# Designing a nanobody against a bacterial GH16 domain-containing protein

This site on a bacterial GH16 domain-containing protein poses a mixed chemical problem. Aromatic rings offer nonpolar surface, while loops rich in glycine, proline and asparagine present polar groups, which need hydrogen-bond partners when a binder displaces their water.

Target sequence, possibly one domain of a larger protein: MRSGFPLLLLPLALSAGEWREVWRDDFNGKELDWTKWSVEENGHGGGNNELQYYFDRPQNLRVEDGHLIIEARKEKVNVAGVQKDYSSARIRTKRRADWLYGRFEMSAQLPAGKGVWPAFWMLPSEEKYGGWAASGEIDIMEFKGHEPDQVHGTLHFGAPWPKNIYKGQPYRLPKGDFTSGFHVFAVEWERESFRWFVDGIQVQEQKEWNSSGGPYPAPFDQKYFLLLNLAVGGGFGGPVGAETRFPARFKVDYVRVLQR

Starting nanobody (VHH): QVQLVESGGGLVQAGGSLRLSCAASGRTDGLNNMGWFRQAPGKERDIVAAINLASGRLYYADSVKGRFTISRDNAKNTVYLQMNSLKPEDTAVYYCNASWYGFSPDNEGGSWGQGTQVTVSS

Folding the sequences together gives this model.
Amino acid sequence: MRSGFPLLLLPLALSAGEWREVWRDDFNGKELDWTKWSVEENGHGGGNNELQYYFDRPQNLRVEDGHLIIEARKEKVNVAGVQKDYSSARIRTKRRADWLYGRFEMSAQLPAGKGVWPAFWMLPSEEKYGGWAASGEIDIMEFKGHEPDQVHGTLHFGAPWPKNIYKGQPYRLPKGDFTSGFHVFAVEWERESFRWFVDGIQVQEQKEWNSSGGPYPAPFDQKYFLLLNLAVGGGFGGPVGAETRFPARFKVDYVRVLQR
Amino acid sequence: QVQLVESGGGLVQAGGSLRLSCAASGRTDGLNNMGWFRQAPGKERDIVAAINLASGRLYYADSVKGRFTISRDNAKNTVYLQMNSLKPEDTAVYYCNASWYGFSPDNEGGSWGQGTQVTVSS
Repeated sequence: MRSGFPLLLLPLALSAGEWREVWRDDFNGKELDWTKWSVEENGHGGGNNELQYYFDRPQNLRVEDGHLIIEARKEKVNVAGVQKDYSSARIRTKRRADWLYGRFEMSAQLPAGKGVWPAFWMLPSEEKYGGWAASGEIDIMEFKGHEPDQVHGTLHFGAPWPKNIYKGQPYRLPKGDFTSGFHVFAVEWERESFRWFVDGIQVQEQKEWNSSGGPYPAPFDQKYFLLLNLAVGGGFGGPVGAETRFPARFKVDYVRVLQR
Repeated sequence: QVQLVESGGGLVQAGGSLRLSCAASGRTDGLNNMGWFRQAPGKERDIVAAINLASGRLYYADSVKGRFTISRDNAKNTVYLQMNSLKPEDTAVYYCNASWYGFSPDNEGGSWGQGTQVTVSS
């Protein structure tokens, strides 16, 4: 509680602008908390020509030593005629938790290697304004192994494909890269603004967007759920490098959501 | 970064056909969307057809549905626009566009070709 110094007889009065934690996963249990997360299983490539098959298996998805581990592996996969050369995992809070506005924060160590594409992002719980991206997408952190000192924050909006729009920009670490230790990635989402943070530093702000399905601030005036995944290849991730080591691990120390 | 070259335009009589080609070269990794736009004199550039190269999803503007077909040659990083039953209203410069997420002037990573003229005489 950041209520300040004085103790008042009216403790229900809170100062404006104070963030309060409303949801958290510390990944401190014996397994993933299935009341918070569900798992995707597919190999359709996400519309991005991604090279992995997502599984619900301990090899690709587990909790270990207080961390969520999403692990990509190089292995031949043939599931119902879908053939892939990599496996990984993708989880989401869909139908378990969603939010309208807030601070969305993750502490993670990103995987190394050309061709890895970890992401922390959000999709709307309902397609209130039409198909993607008229109902939006919020990308808190995307990383590609080809540029290990950079992460991206992006909004997708506008009209349904193919008339969708995206806006974002990279942030480059001053020293080192995102693979050697844990970093904190966050977005602060308010009615008319998004601000991205890396390690407490504001790295981007956006205040302008639109939707063909409704007036501003659509599509970002509805509830969104969280996603975490480690994709391999695809458009953003790029080709897998000859020296890329597998397994590659996306390690998450915590995810939390605050609101005010 | 990505170079797009359109070809196959020309002069054709109403009711005729043309086949446009768009060849992509350079950094083509990450191109998930390719599409055709057209711009008539004094008009804004409008989308005609699009294909998502990963999923195969297709889009056609209402004005060309049933007459135009977009297709691809994955081995050559090339998309085609088969234009049948052409009308004088189809007269325009046709542009190819490629991008990662979609087709907007503000989208990063998008690229435009120089265009190819299609003229449909009555």

Residues are numbered sequentially along each chain, not by an antibody scheme. All structures and binding outcomes here are computational predictions rather than measurements.

At the start, the binder's CDR1 and CDR2 loops meet target N48, N49, W161 and P162. CDR3 follows target P162 to Y166 and also reaches target W117, H156, G235 and F236. Each mutant is built on, and compared with, the baseline, meaning the best design so far.

1. W100->I is favored by the calculation and becomes the baseline. The CDR3 tryptophan lies against target W117, G235 and F236, whereas isoleucine finds no lasting partner. Lost contacts do not explain a gain, though the bulky indole may be awkward to accommodate here.

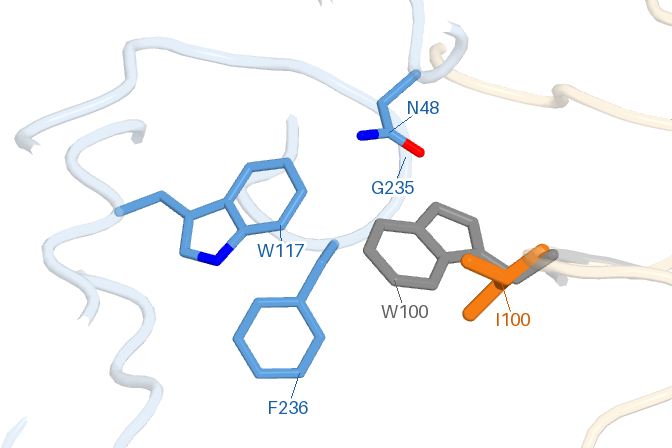
W100->I near target W117, G235 and F236, with the old side chain gray, the new one orange and target residues blue. The close-ups each come from a single predicted structure, whose polar contacts are dashed; only those that persist from model to model count as bonds in the text.

2. N32->H underperforms in silico and is dropped. In CDR1, asparagine rests against target N48. The histidine mutant cannot be placed reliably, so its contacts are unknown, and a preference for the smaller amide is only an inference.

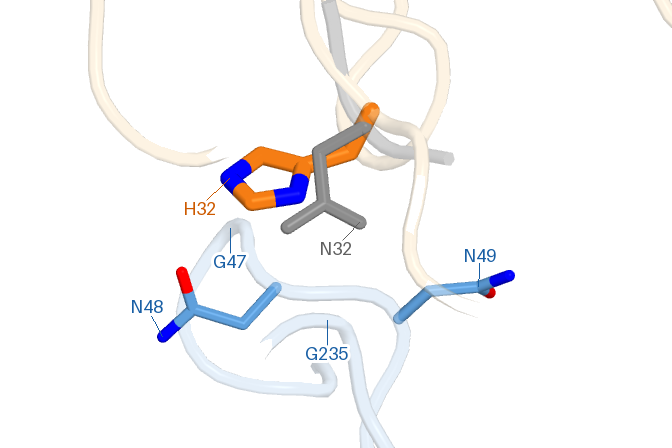
N32->H beside target G47, N48, N49 and G235.

3. With F103->L, the modelled interface improves greatly, and the mutation is carried forward. This CDR3 position keeps its backbone-to-backbone hydrogen bond with target P162, while the ring's packing against that proline disappears. A smaller hydrophobic side chain may let the backbones pair more comfortably, but the contacts do not account for so large a gain.

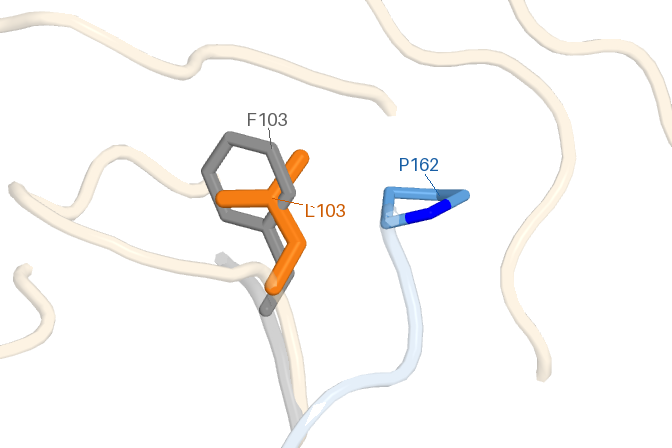
F103->L next to target P162.

4. D29->Y + I100->E + D106->E is expected to enhance affinity, and all three mutations enter the baseline. In CDR1, aspartate meets only target P239, while tyrosine covers G238 too, plausibly because a flat ring suits a glycine-proline surface. In CDR3, the longer E106 settles against target I165, which aspartate only grazes. Position 100 stays loosely engaged: isoleucine brushes target G235, and glutamate brushes Y166 and F236 as well. No single mutation can take the credit.

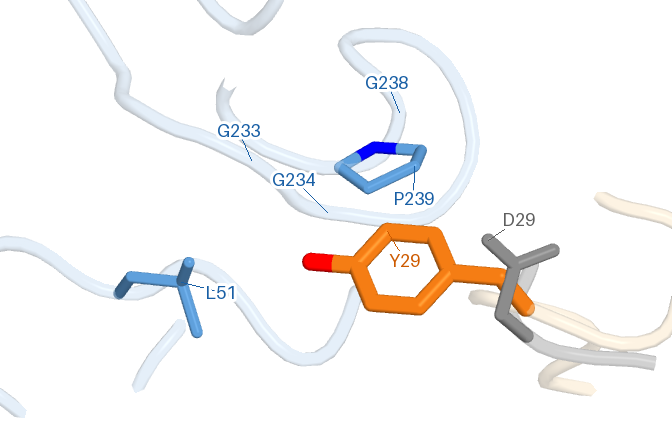
D29->Y with target G233, G234, G238 and P239.

5. The calculation disfavors N33->D, so this CDR1 asparagine stays. Both side chains hydrogen-bond to target W161, and aspartate also presses against it. Elsewhere, binder N32 gains a hydrogen bond to target N48, but binder S99 loses its bond to target Y166. That loss, or the cost of shielding a charge from water beside an indole, may explain the result.

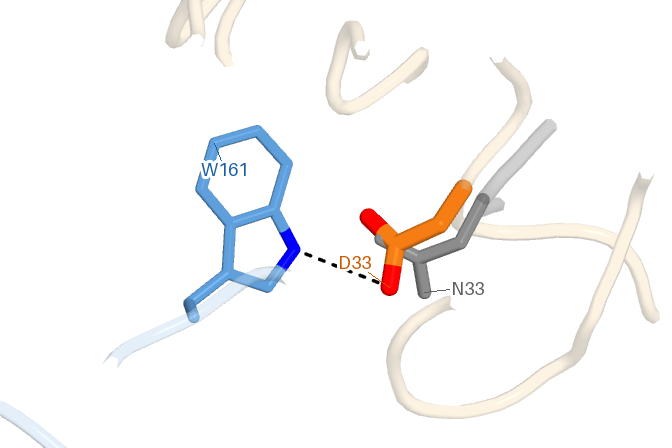
N33->D alongside target W161.

6. S104->V + E106->W makes the modelled interface deteriorate sharply, and neither CDR3 mutation is kept. Serine skims target P162 through I165, whereas valine leans on K163. Tryptophan meets target I165 just as glutamate does. Meanwhile, binder I47 and Y59 stop packing against target K163, suggesting that the added hydrophobic bulk disturbs the arrangement around that lysine.

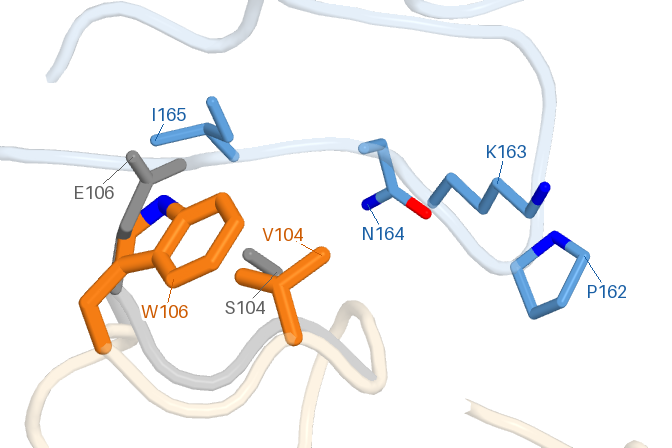
S104->V + E106->W along target P162, K163, N164 and I165.

7. G30->D + A54->V + Y59->F is expected to reduce affinity substantially, leaving the baseline unchanged. In CDR1, aspartate sits more firmly on target G235 than glycine does. In CDR2, valine adds target N48 to alanine's contact with N49, and phenylalanine preserves tyrosine's packing but, lacking the hydroxyl, loses the hydrogen bond to target K163. Binder N32 also loses its packing against target N48, and binder N52 its bond to the target G47 backbone. The extra packing appears a poor trade, although the mutations' effects cannot be separated.

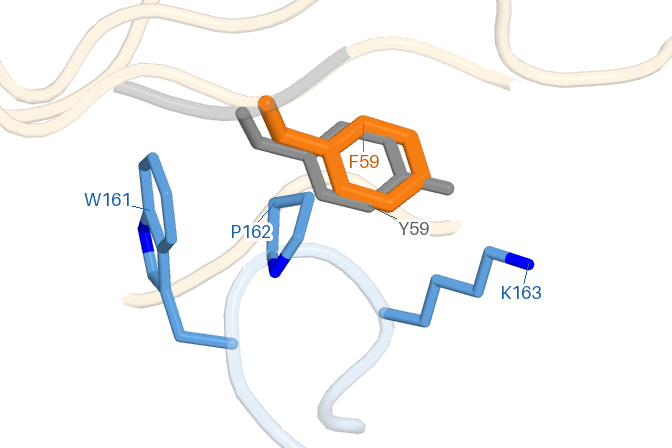
Y59->F with target W161, P162 and K163.

8. A50->F + L58->F + G109->Q underperforms badly in silico and is discarded. In CDR2, the small A50 fits against target W161 and P162, but phenylalanine retains only P162; position 58 hardly reaches W161 either way. In CDR3, glutamine makes fuller contact with target Y166 than glycine does. Binder I47 loses packing against target K163, binder Y59 against target W161, and binder S99 no longer bonds to target Y166. Crowding at position 50 is a plausible but unisolated cause.

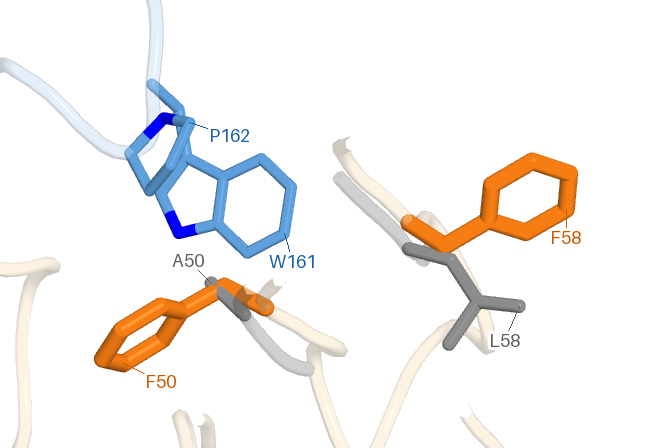
A50->F + L58->F near target W161 and P162.

9. G30->S leaves predicted affinity about the same, and glycine is retained. Either residue at this CDR1 position only grazes target G235. Binder E100 gains packing against target F236 and a hydrogen bond to its backbone, without evident net benefit.

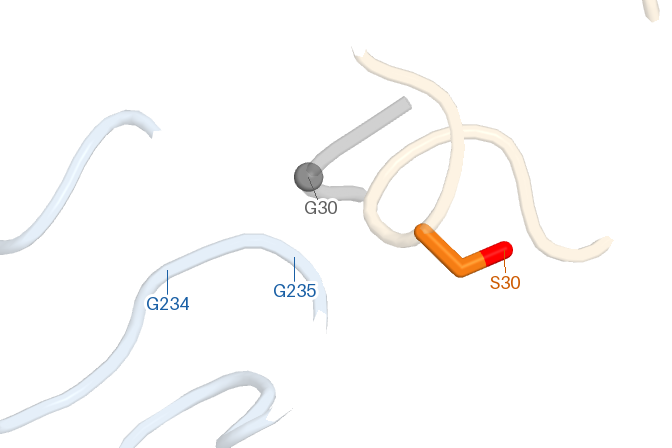
G30->S beside target G234 and G235.

10. Y29->D + Y59->E + G110->E is strongly disfavored by the calculation and is not adopted. Aspartate gives up the CDR1 tyrosine's contact with target G238 and P239. In CDR2, E59 still meets target W161 and P162, but loses both packing and hydrogen bonding to K163 despite their opposite charges. In CDR3, glycine's faint contact with target Y166 gives way to nothing persistent. Binder A54 gains contact with target N48, apparently too little to offset removing both tyrosines.

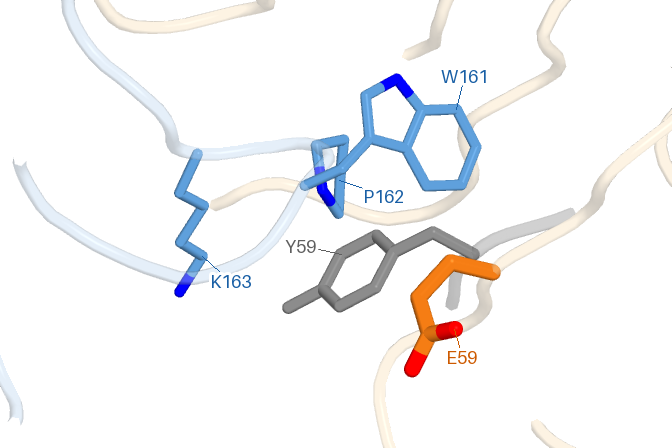
Y59->E with target W161, P162 and K163.

11. For R57->G + Y59->I + S99->D, the modelled interface deteriorates, so the baseline stands. In CDR2, glycine surrenders most of arginine's contact with target W161, and isoleucine keeps target W161 and P162 but loses K163. In CDR3, aspartate preserves serine's hydrogen bond to target Y166 and adds packing. Binder E100 gains a bond to the target F236 backbone, and binder L103 gains packing against target P162. The CDR2 losses probably outweigh these additions.

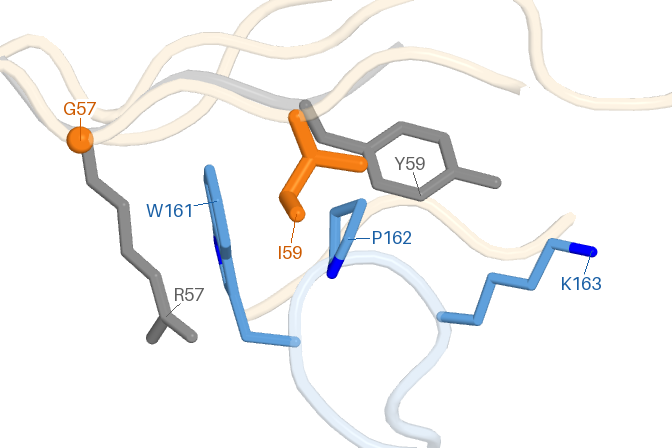
R57->G + Y59->I around target W161, P162 and K163.

12. G102->S is expected to reduce affinity and is set aside. This CDR3 glycine lightly touches target P162, N164 and Y166. Serine lies against target N164 and hydrogen-bonds to its backbone, but binder Y101 and N107 lose their own bonds to that residue. The new interaction seems to come at the expense of an existing network.

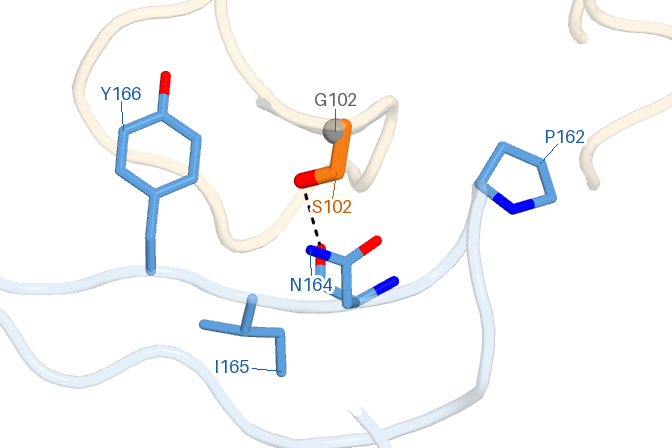
G102->S among target P162, N164, I165 and Y166.

13. In silico, N32->Y + A50->G underperforms the baseline and goes no further. The CDR1 tyrosine spreads across target N48, N49 and G235, but lacks asparagine's hydrogen bond to the N48 backbone. In CDR2, removing alanine's methyl group leaves only a glancing contact with target W161 and none with P162. Binder L103 gains packing against target P162, while binder N52 loses its bond to the target G47 backbone. Lost polar pairing and a gap at position 50 could both contribute.

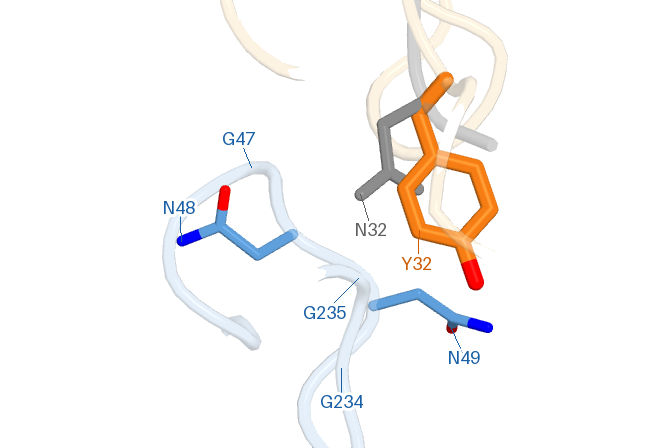
N32->Y near target G47, N48, N49 and G235.

14. S104->N + G109->D is favored by the calculation and becomes the baseline. Both CDR3 positions previously make only light contact. Asparagine now hydrogen-bonds to the target K163 backbone and rests on I165, while aspartate bonds to and lies against target Y166. Binder E100 also engages, bonding through its backbone to target Y166, bonding to the target F236 backbone and packing against F236. Polar groups with enough reach seem to extend the network, though neither mutation is tested alone.

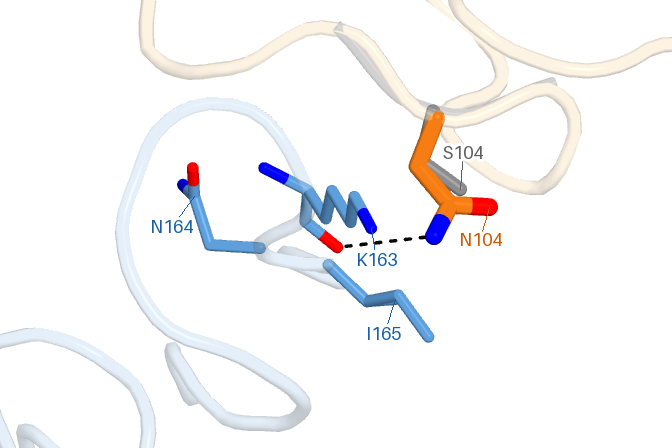
S104->N beside target K163, N164 and I165.

15. E108->Y performs about as well as the baseline in silico and is not carried forward. The CDR3 glutamate just brushes target K167, whereas tyrosine lies against target Y166. Further packing may add little at a ring that already has several binder partners.

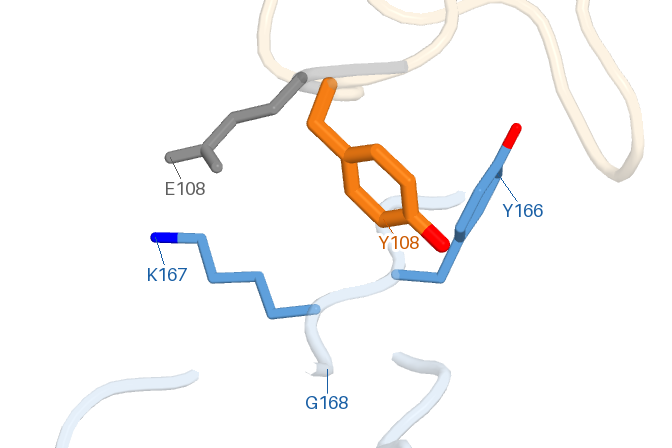
E108->Y with target Y166, K167 and G168.

16. N33->Y + E100->I + N104->E is expected to reduce affinity greatly and is rejected. In the baseline, CDR1 N33 hydrogen-bonds to target W161, while in CDR3, E100 bonds to target Y166 and F236, and N104 to target K163. The mutant yields no trustworthy arrangement, so its contacts cannot be described. Replacing these polar partners together is a likely cause, but the blame cannot be apportioned.

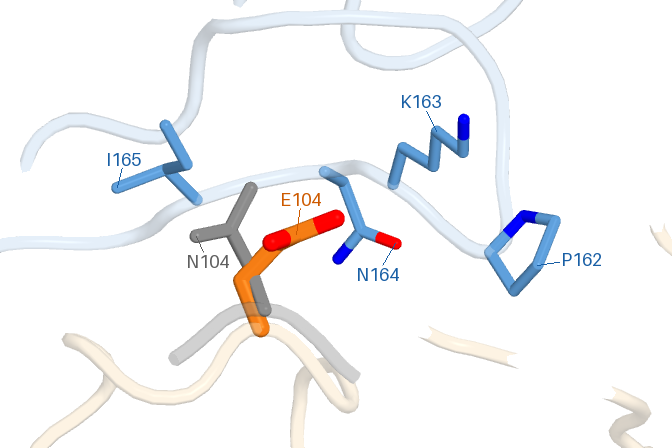
N104->E along target P162, K163, N164 and I165.

17. G30->P is neither favored nor disfavored by the calculation, and the baseline keeps glycine. A faint CDR1 contact with target G235 becomes an equally faint one with target N49, while binder E100 shifts its packing from target F236 to G235. As with serine, position 30 appears to contribute little directly.

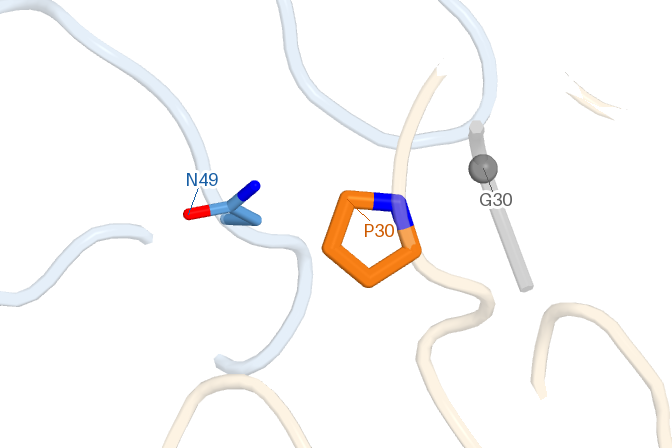
G30->P near target N49, with the old binder superimposed on the new pose.

The best design overall is mutant 14, which has a confidently predicted interface and far outperforms the starting nanobody in silico. Relative to the start, it carries D29->Y + W100->E + F103->L + S104->N + D106->E + G109->D, with position 100 passing through isoleucine.

Final sequence: QVQLVESGGGLVQAGGSLRLSCAASGRTYGLNNMGWFRQAPGKERDIVAAINLASGRLYYADSVKGRFTISRDNAKNTVYLQMNSLKPEDTAVYYCNASEYGLNPENEDGSWGQGTQVTVSS

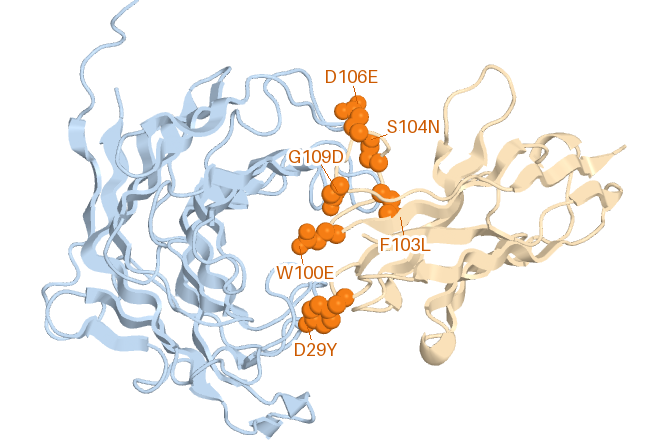
The whole final complex, with the target pale blue, the binder pale orange and side chains that differ from the start as orange spheres.

The predictions favor a CDR3 that follows target P162 to K167 through hydrogen bonds, many involving backbone. On the binder, that means serine at 99, asparagine at 104 and 107, aspartate at 109, and glycine at 102 to leave the network undisturbed. Binder Y101 covers target H156 and Y166, and binder E106 reaches target I165. The clearest evidence, from single mutations, supports leucine over phenylalanine at binder position 103 and removing tryptophan from 100. Binder Y29, whose ring covers target G238 and P239, is supported only in combination, as are E100, N104, E106 and D109.

Around target W161 to K163, the calculation prefers to retain the binder's neutral N33, small A50, framework I47, long R57 and Y59 with both ring and hydroxyl. Binder N32 and N52 supply amides for the target backbone at N48 and G47. Apart from N32 and N33, these preferences rest on combined mutations or contacts alone. Binder position 30 tolerates serine or proline, and 108 tolerates tyrosine.

The predictions argue against a negative charge at binder position 33, and against combinations that replace Y59 or add hydrophobic bulk at binder positions 50, 54, 104 and 106. Above all, they tend to disfavor new contacts that cost established hydrogen bonds.